# A nanobody against an Rrf2 family regulator

The nanobody covers a patch of helices and loops on an Rrf2 family transcriptional regulator from Gammaproteobacteria, where amide and acidic side chains lie among nonpolar ones. All structures and outcomes here are computed predictions, not experimental observations.

Target: MQLSLYTDYSLRVLLFLGSNPGRRVTMTEIAERYGISKEHLRKVVHLLAQLDIIETFRGKNGGFVLKQSPAEINIGQLVAVTEPRAPVIDCDTQPCILTAACSLKAMLGRAEKAFYDALSEYTLADLLKHKPMQTILRVSSA

Starting nanobody: EVQLVESGGGVVQPGGSLRLSCVASRIDLSLYSIAWYRQTPGNQRDWLATILPKGRTFYADSVKGRFTVSRDNAKNTVYLQMNSLRPEDTALYYCRDFLSTYWGQGTLVTVSS

A model of the two together, with the target as the first chain:
Amino acid sequence: MQLSLYTDYSLRVLLFLGSNPGRRVTMTEIAERYGISKEHLRKVVHLLAQLDIIETFRGKNGGFVLKQSPAEINIGQLVAVTEPRAPVIDCDTQPCILTAACSLKAMLGRAEKAFYDALSEYTLADLLKHKPMQTILRVSSA
Amino acid sequence: EVQLVESGGGVVQPGGSLRLSCVASRIDLSLYSIAWYRQTPGNQRDWLATILPKGRTFYADSVKGRFTVSRDNAKNTVYLQMNSLRPEDTALYYCRDFLSTYWGQGTLVTVSS
């Protein structure tokens, strides 16, 4: 199973910002550190700003910072917003002799719920405790 | 879309205690991370505490040891127990899911003699 690029990039932006607290970070810095498209980052930054998770600043000294504490940011709830949601199996729009009682649909639904439930036990603060990742992501003044 | 309602504020003396409540009518709060905030006039809202769906908690340094966040799933309610209250705890208190773009009316806590 693979997360969408939108979810992946959202998590990477948050990890970068959390590893550089209080510092206005630019889209260029993130794109260059991760080697990813500014176009995709622009959409991610827009969503995070709409959700009031980051604060953006325009102009020469612009950039963005985390507006919320890392401990407020639930990973499972964030992924649920950023992942495209479609049924694992579409029994409602395709022929299925057991649509109402389909045990396969029920089993896969429980697995999907378990995936999001597991992620919902973590916050961004939990992820930021990983020191090797922080060393990689922290921007040096040198 | 979903509005959380804060209640339980009031006037207490320094050193006193108060329990705030956070209730929703349309969602199961046990599935959400809920956080408490406070705001004084002219200032930004400060994050105080978070409780995860399975009950892990996080606290700001300013309230650690004095405030406790908890939940009662039977009542679909999240609580903030505030002990050893000080005059600087006087503020309007809010609860919110971190993805919400709305703030409730809040509940006022006044700590004064």

Numbering is sequential along each chain, without an antibody scheme. Initially, the binder's CDR3 meets the target around Gln77, its CDR2 reaches target Glu121, Thr123 and Asp126, and its framework rests beside target Ala71 and Glu72. Each step substitutes binder residues in the best design so far.

## 1. Thr50→Phe + Thr101→Asn

With Thr50→Phe + Thr101→Asn applied, predicted binding is greatly reduced. Thr50 in CDR2 grazes target Ala71 and Glu72, and Thr101 in CDR3 grazes target Gln50. The variant has no reliable placement. A phenyl ring may crowd the space at position 50, but neither substitution is tested alone.

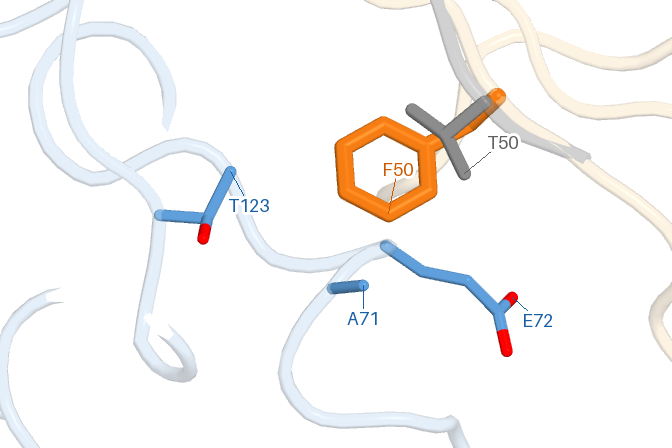
Thr50→Phe, overlaid on the earlier pose near target Ala71, Glu72 and Thr123, with the old side chain gray, the new one orange and target residues blue. In every panel, a dashed line is a polar contact in that particular model; the discussion ignores those that don't recur across predictions.

## 2. Lys54→Gly + Arg56→Lys

The modelled interface after Lys54→Gly + Arg56→Lys is far less stable. In CDR2, Lys54 forms a salt bridge with target Glu121, while Arg56 pairs with target Asp126 and hydrogen-bonds to the Glu121 backbone. No convincing complex remains. Removing one charge and replacing arginine's branched donor group plausibly loosens the hold on this acidic patch.

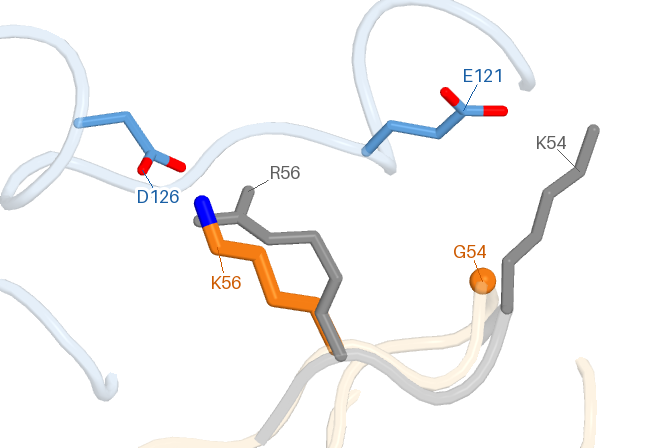
Lys54→Gly + Arg56→Lys, overlaid on the earlier pose near target Glu121 and Asp126.

## 3. Pro53→Gln + Phe58→Asn

The computed verdict on Pro53→Gln + Phe58→Asn is beneficial. Pro53 in CDR2 only brushes target Asn74 and Ser120, whereas glutamine hydrogen-bonds to target Asn74 and Gln77. Asn58 keeps phenylalanine's contact with target Ala71 but gives up Thr123. Binder Ser33 loses its hydrogen bond to Asn74, and binder Arg56 no longer lies near the like charge of target Lys129.

Amides both donate and accept hydrogen bonds, so Gln53 seems well matched to its partners, though the gain belongs to the pair. Both substitutions are carried forward.

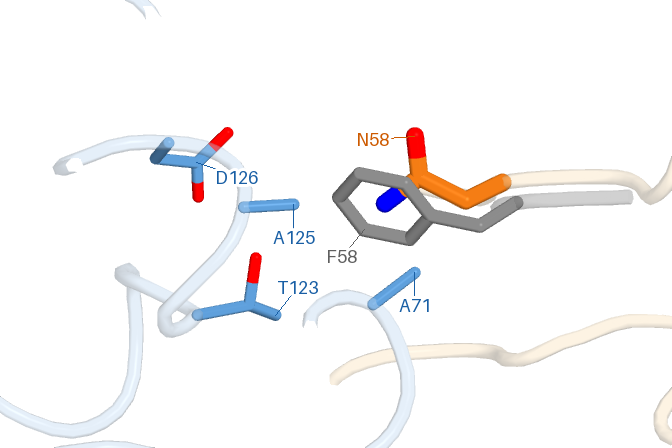
Phe58→Asn beside target Ala71, Thr123 and Asp126.

## 4. Leu52→Asp + Gln53→Pro

Once Leu52→Asp + Gln53→Pro is made, the predicted interaction is severely undermined. Leu52 in CDR2 lies against target Glu121 and Thr123, and Gln53 bonds to Asn74 and Gln77. The variant finds no dependable pose. Since the starting design tolerates Pro53, suspicion falls on aspartate, which replaces a nonpolar contact with a negative charge beside Glu121.

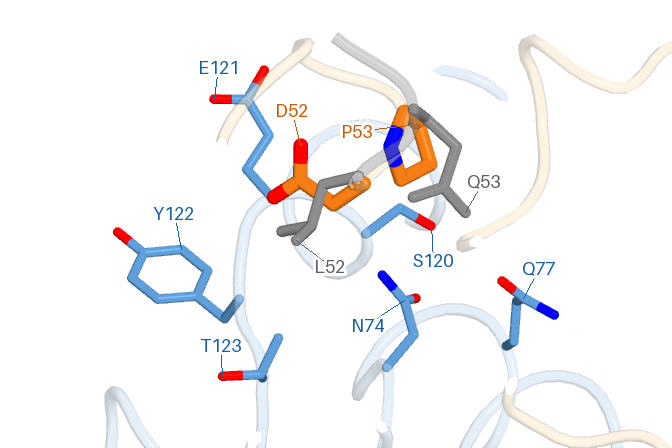
Leu52→Asp + Gln53→Pro, overlaid on the earlier pose near target Asn74, Gln77, Glu121 and Thr123.

## 5. Phe98→Tyr + Ser100→Thr

Predicted binding by the Phe98→Tyr + Ser100→Thr variant trails that of the best design so far. Phe98 in CDR3 nestles among target Ile53, Gln68, Glu72, Ile73, Asn74, Gln77 and Leu78. Tyrosine hydrogen-bonds to Gln68 and shifts the backbone hydrogen bond from Gln68 to Gln77, leaving Ile53 and Leu78 to binder Leu99. Position 100 makes no lasting contact in either form.

Binder Gln44 gains a bond to target Lys67, but binder Ser33 loses Asn74 and Gln77, and binder Tyr37 loses its packing against Glu72. These losses may outweigh the gains.

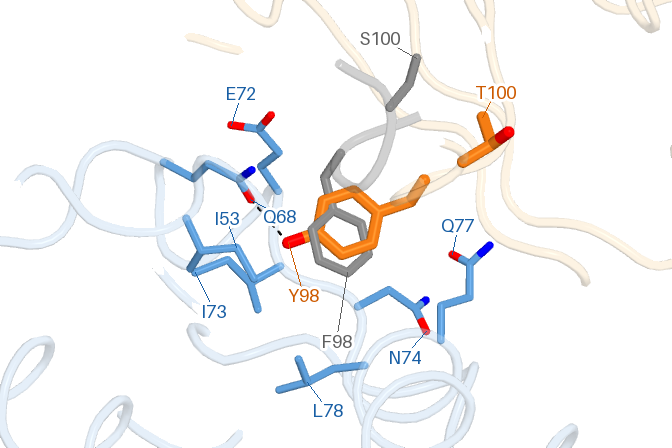
Phe98→Tyr + Ser100→Thr, with target Ile53, Gln68, Glu72, Gln77 and Leu78.

## 6. Asp97→Glu + Thr101→Asp

With Asp97→Glu + Thr101→Asp applied, binding is expected to be reduced. Glu97 in CDR3 keeps aspartate's hydrogen bond to target Gln77, while Asp101 loses threonine's light touch on target Gln50. Binder Lys54 loses its salt bridge, and Phe98 its contact with target Ile53. The longer side chain or added charge may disturb the loop's seating.

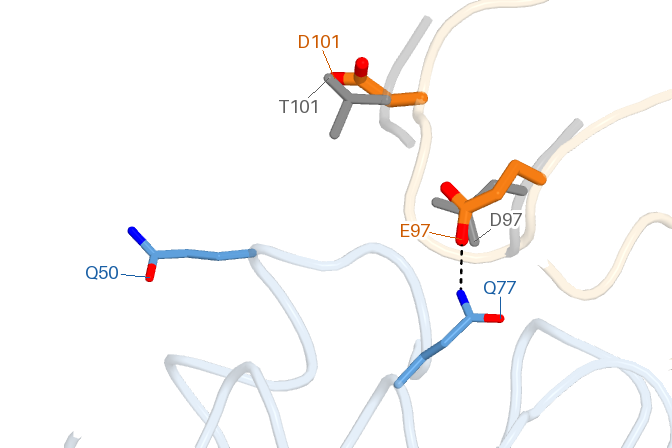
Asp97→Glu + Thr101→Asp beside target Gln50 and Gln77.

## 7. Ser33→Leu + Phe98→Leu

The interface after Ser33→Leu + Phe98→Leu is predicted to be much less stable. Ser33 in CDR1 sits against target Asn74, with a backbone hydrogen bond to Gln77, and Phe98 meets the same residues. No credible docking emerges. Leucine may be too bulky for the first site and lack the broad, flat face suited to the second.

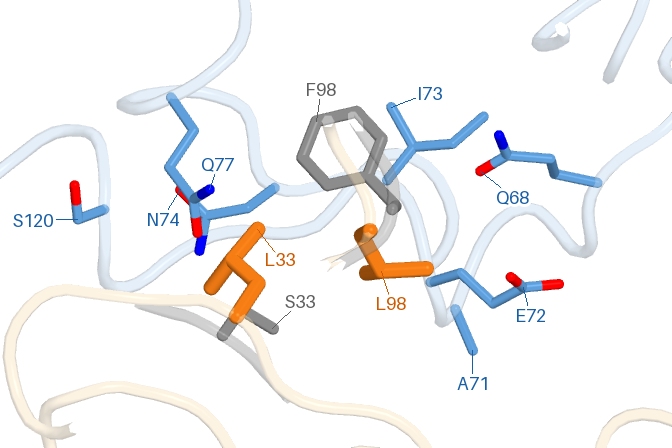
Ser33→Leu + Phe98→Leu, overlaid on the earlier pose near target Gln68, Glu72, Asn74 and Gln77.

## 8. Tyr32→Phe + Arg56→Gly

Modelling judges Tyr32→Phe + Arg56→Gly detrimental. Either ring at CDR1 position 32 merely skims target Gln77. Glycine, however, loses arginine's links to target Asp126 and the Glu121 backbone, and binder Lys54 also loses its salt bridge. The missing arginine is the likelier cause.

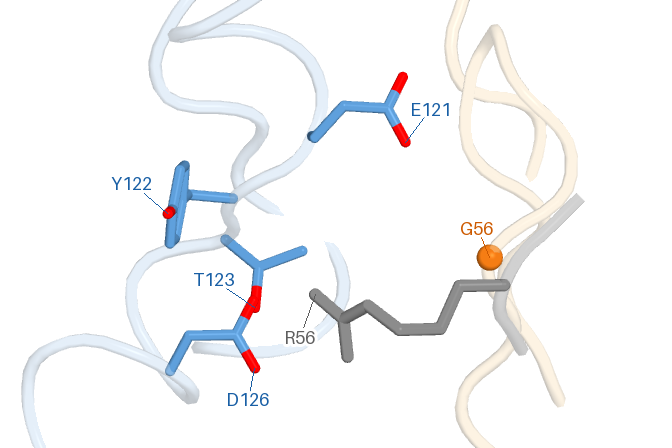
Arg56→Gly beside target Glu121, Tyr122, Thr123 and Asp126.

## 9. Phe98→Leu + Thr101→Pro

Once Phe98→Leu + Thr101→Pro is made, the computed interaction is sharply weakened. The broad contacts of Phe98 and the marginal one of Thr101 give way to an uncertain pose. Sharing Leu98 with step 7 suggests that the ring matters, although proline could also distort CDR3.

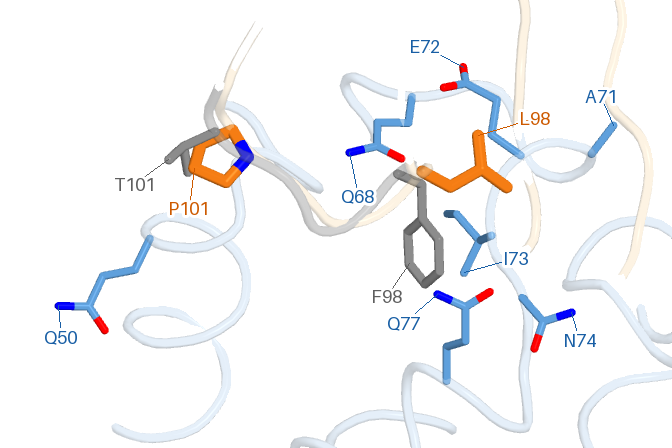
Phe98→Leu + Thr101→Pro, overlaid on the earlier pose near target Gln50, Gln68, Glu72 and Gln77.

## 10. Ser33→Thr + Phe98→His

Modelled binding by the Ser33→Thr + Phe98→His variant falls far behind that of the best design so far. Both original residues contact target Asn74 and Gln77, but their replacements cannot be placed with confidence. Histidine's smaller, more polar ring may fit poorly, or threonine's extra methyl may crowd Asn74.

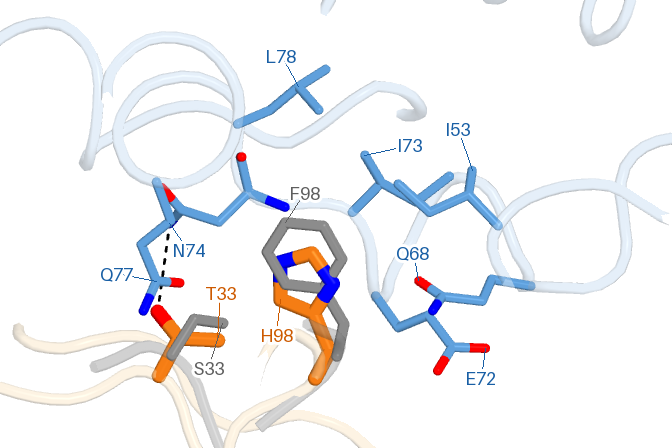
Ser33→Thr + Phe98→His, with target Ile53, Gln68, Asn74, Gln77 and Leu78.

## 11. Tyr32→Asp + Thr50→Phe

With Tyr32→Asp + Thr50→Phe applied, predicted binding drops steeply. Tyr32 only brushes target Gln77, but Thr50 in the best design so far hydrogen-bonds to the backbone of target Ala71. As in step 1, no trustworthy pose results. Phenylalanine lacks the hydroxyl and may not fit, though Asp32 could contribute.

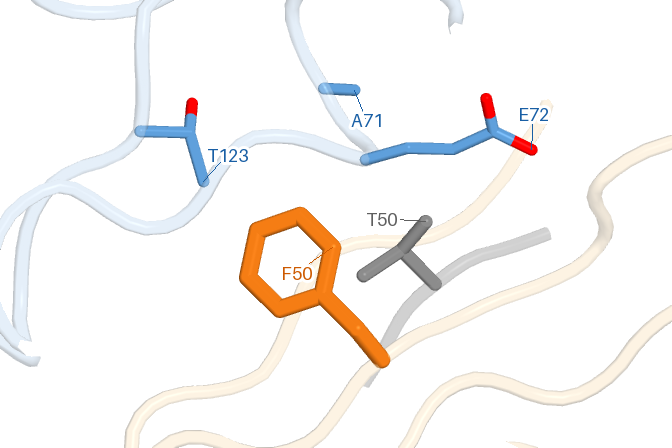
Thr50→Phe beside target Ala71, Glu72 and Thr123.

## 12. Lys54→Tyr + Phe98→Tyr

The computed interface after Lys54→Tyr + Phe98→Tyr is far less stable. Tyr54 removes the positive charge beside target Glu121, and Tyr98 adds a hydroxyl to the CDR3 ring. The complex is left without a well-defined arrangement. Because Tyr98 permits one in step 5, losing Lys54 is the more probable cause, echoing step 2.

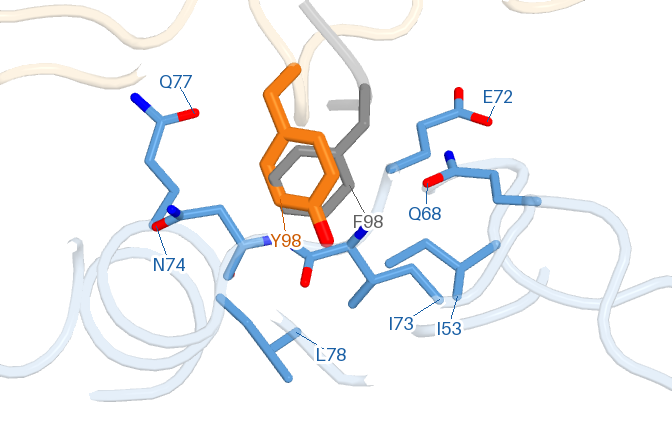
Phe98→Tyr, with target Ile53, Gln68, Glu72, Gln77 and Leu78.

## 13. Leu31→Phe + Asp97→Asn

The predicted effect of Leu31→Phe + Asp97→Asn is detrimental. Phe31 in CDR1 grazes target Gln77, as leucine does, and also Lys113. Asn97 preserves the hydrogen bond to Gln77, and binder Gln53 gains one to target Ser120. These contacts do not explain the decline.

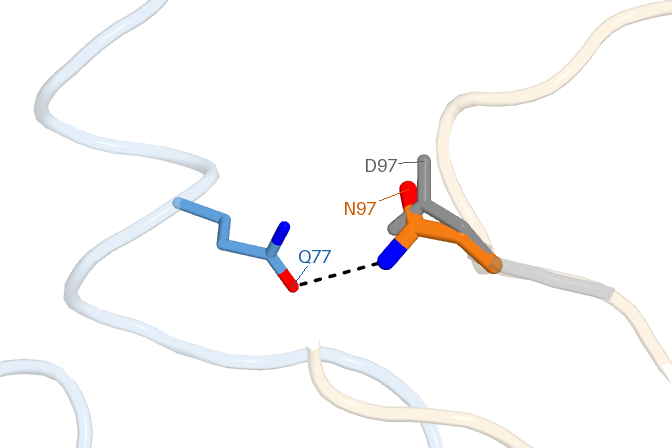
Asp97→Asn beside target Gln77.

## 14. Gln53→Pro + Arg56→Lys

Once Gln53→Pro + Arg56→Lys is made, the modelled interaction is undermined. Proline gives up the hydrogen bonds to target Asn74 and Gln77. Lys56 keeps the salt bridge to target Asp126 but not the bond to the Glu121 backbone, and binder Lys54 loses its salt bridge. Charge alone apparently cannot sustain this polar network.

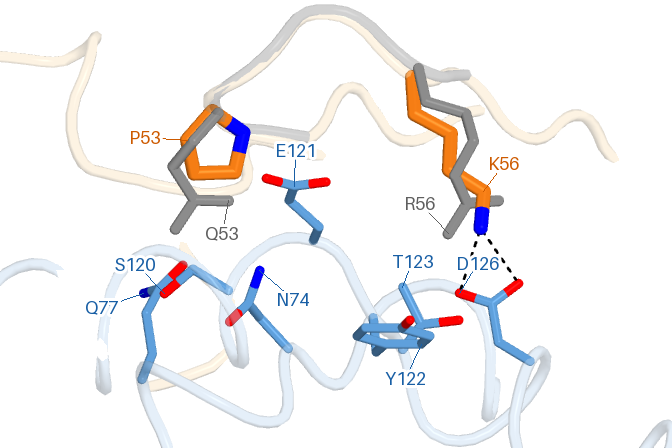
Gln53→Pro + Arg56→Lys beside target Asn74, Gln77, Glu121 and Asp126.

## 15. Asp97→Pro + Phe98→Tyr

Predicted binding by the Asp97→Pro + Phe98→Tyr variant far surpasses that of the best design so far. Proline gives up the hydrogen bond to target Gln77 and makes no lasting contact. Tyr98 bonds to target Gln68 and, through a backbone hydrogen bond, to Gln77. Binder Leu99 leaves target Leu51 and takes over Ile53 and Leu78. Binder Asn58 replaces Thr50 in bonding to the target's Ala71 backbone, and Tyr37 loses its packing against Glu72.

The CDR3 arrangement resembles that of step 5, but here Ser33 keeps its contacts. Proline restricts the backbone and may hold the loop in a shape that suits tyrosine, though it is never tested alone. Both substitutions are kept.

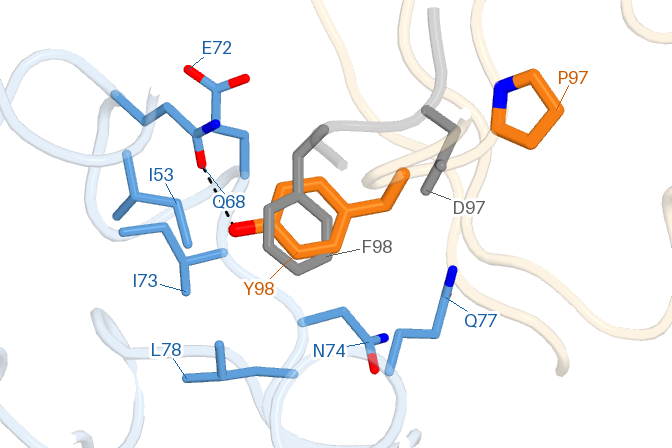
Asp97→Pro + Phe98→Tyr, with target Ile53, Gln68, Glu72, Gln77 and Leu78.

## What the predictions favor

The best design overall carries Pro53→Gln + Phe58→Asn + Asp97→Pro + Phe98→Tyr. It has a confidently modelled interface and is predicted to bind far better than the start.

Final nanobody: EVQLVESGGGVVQPGGSLRLSCVASRIDLSLYSIAWYRQTPGNQRDWLATILQKGRTNYADSVKGRFTVSRDNAKNTVYLQMNSLRPEDTALYYCRPYLSTYWGQGTLVTVSS

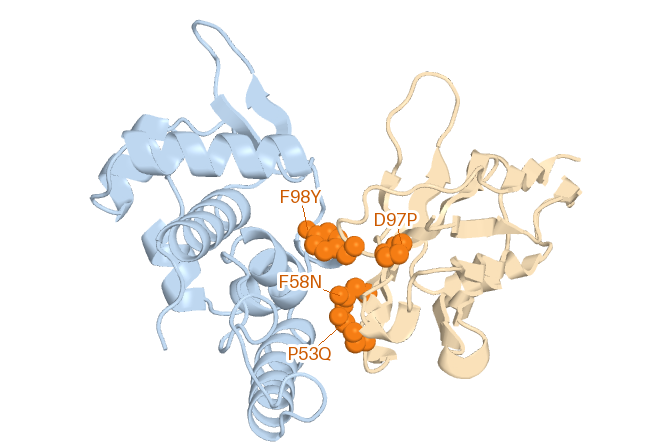
The final complex, with the target pale blue, the binder pale orange and side chains that differ from the start as orange spheres.

In CDR3, the predictions favor a large aromatic residue at position 98, lying between target Gln68 and Gln77, with tyrosine preferred only alongside Pro97. Nonpolar Leu99 covers target Ile53 and Leu78. A side-chain hydrogen bond from position 97 appears dispensable.

In CDR2, they favor amides at 53 and 58, facing target Asn74, Gln77 and Ala71, and a nonpolar residue at 52 against target Thr123. Arg56 serves both Asp126 and the Glu121 backbone on the target. Lys54 also appears worth keeping, although the final model shows it resting against Glu121 without a salt bridge. Small Ser33 sits against target Asn74, while framework Tyr37 and Trp47 hold the region around target Glu72.

On the evidence of these paired substitutions, the predictions disfavor bulk at binder positions 33 and 50, an acid at 52, loss of the basic side chains at 54 and 56, and leucine or histidine at 98.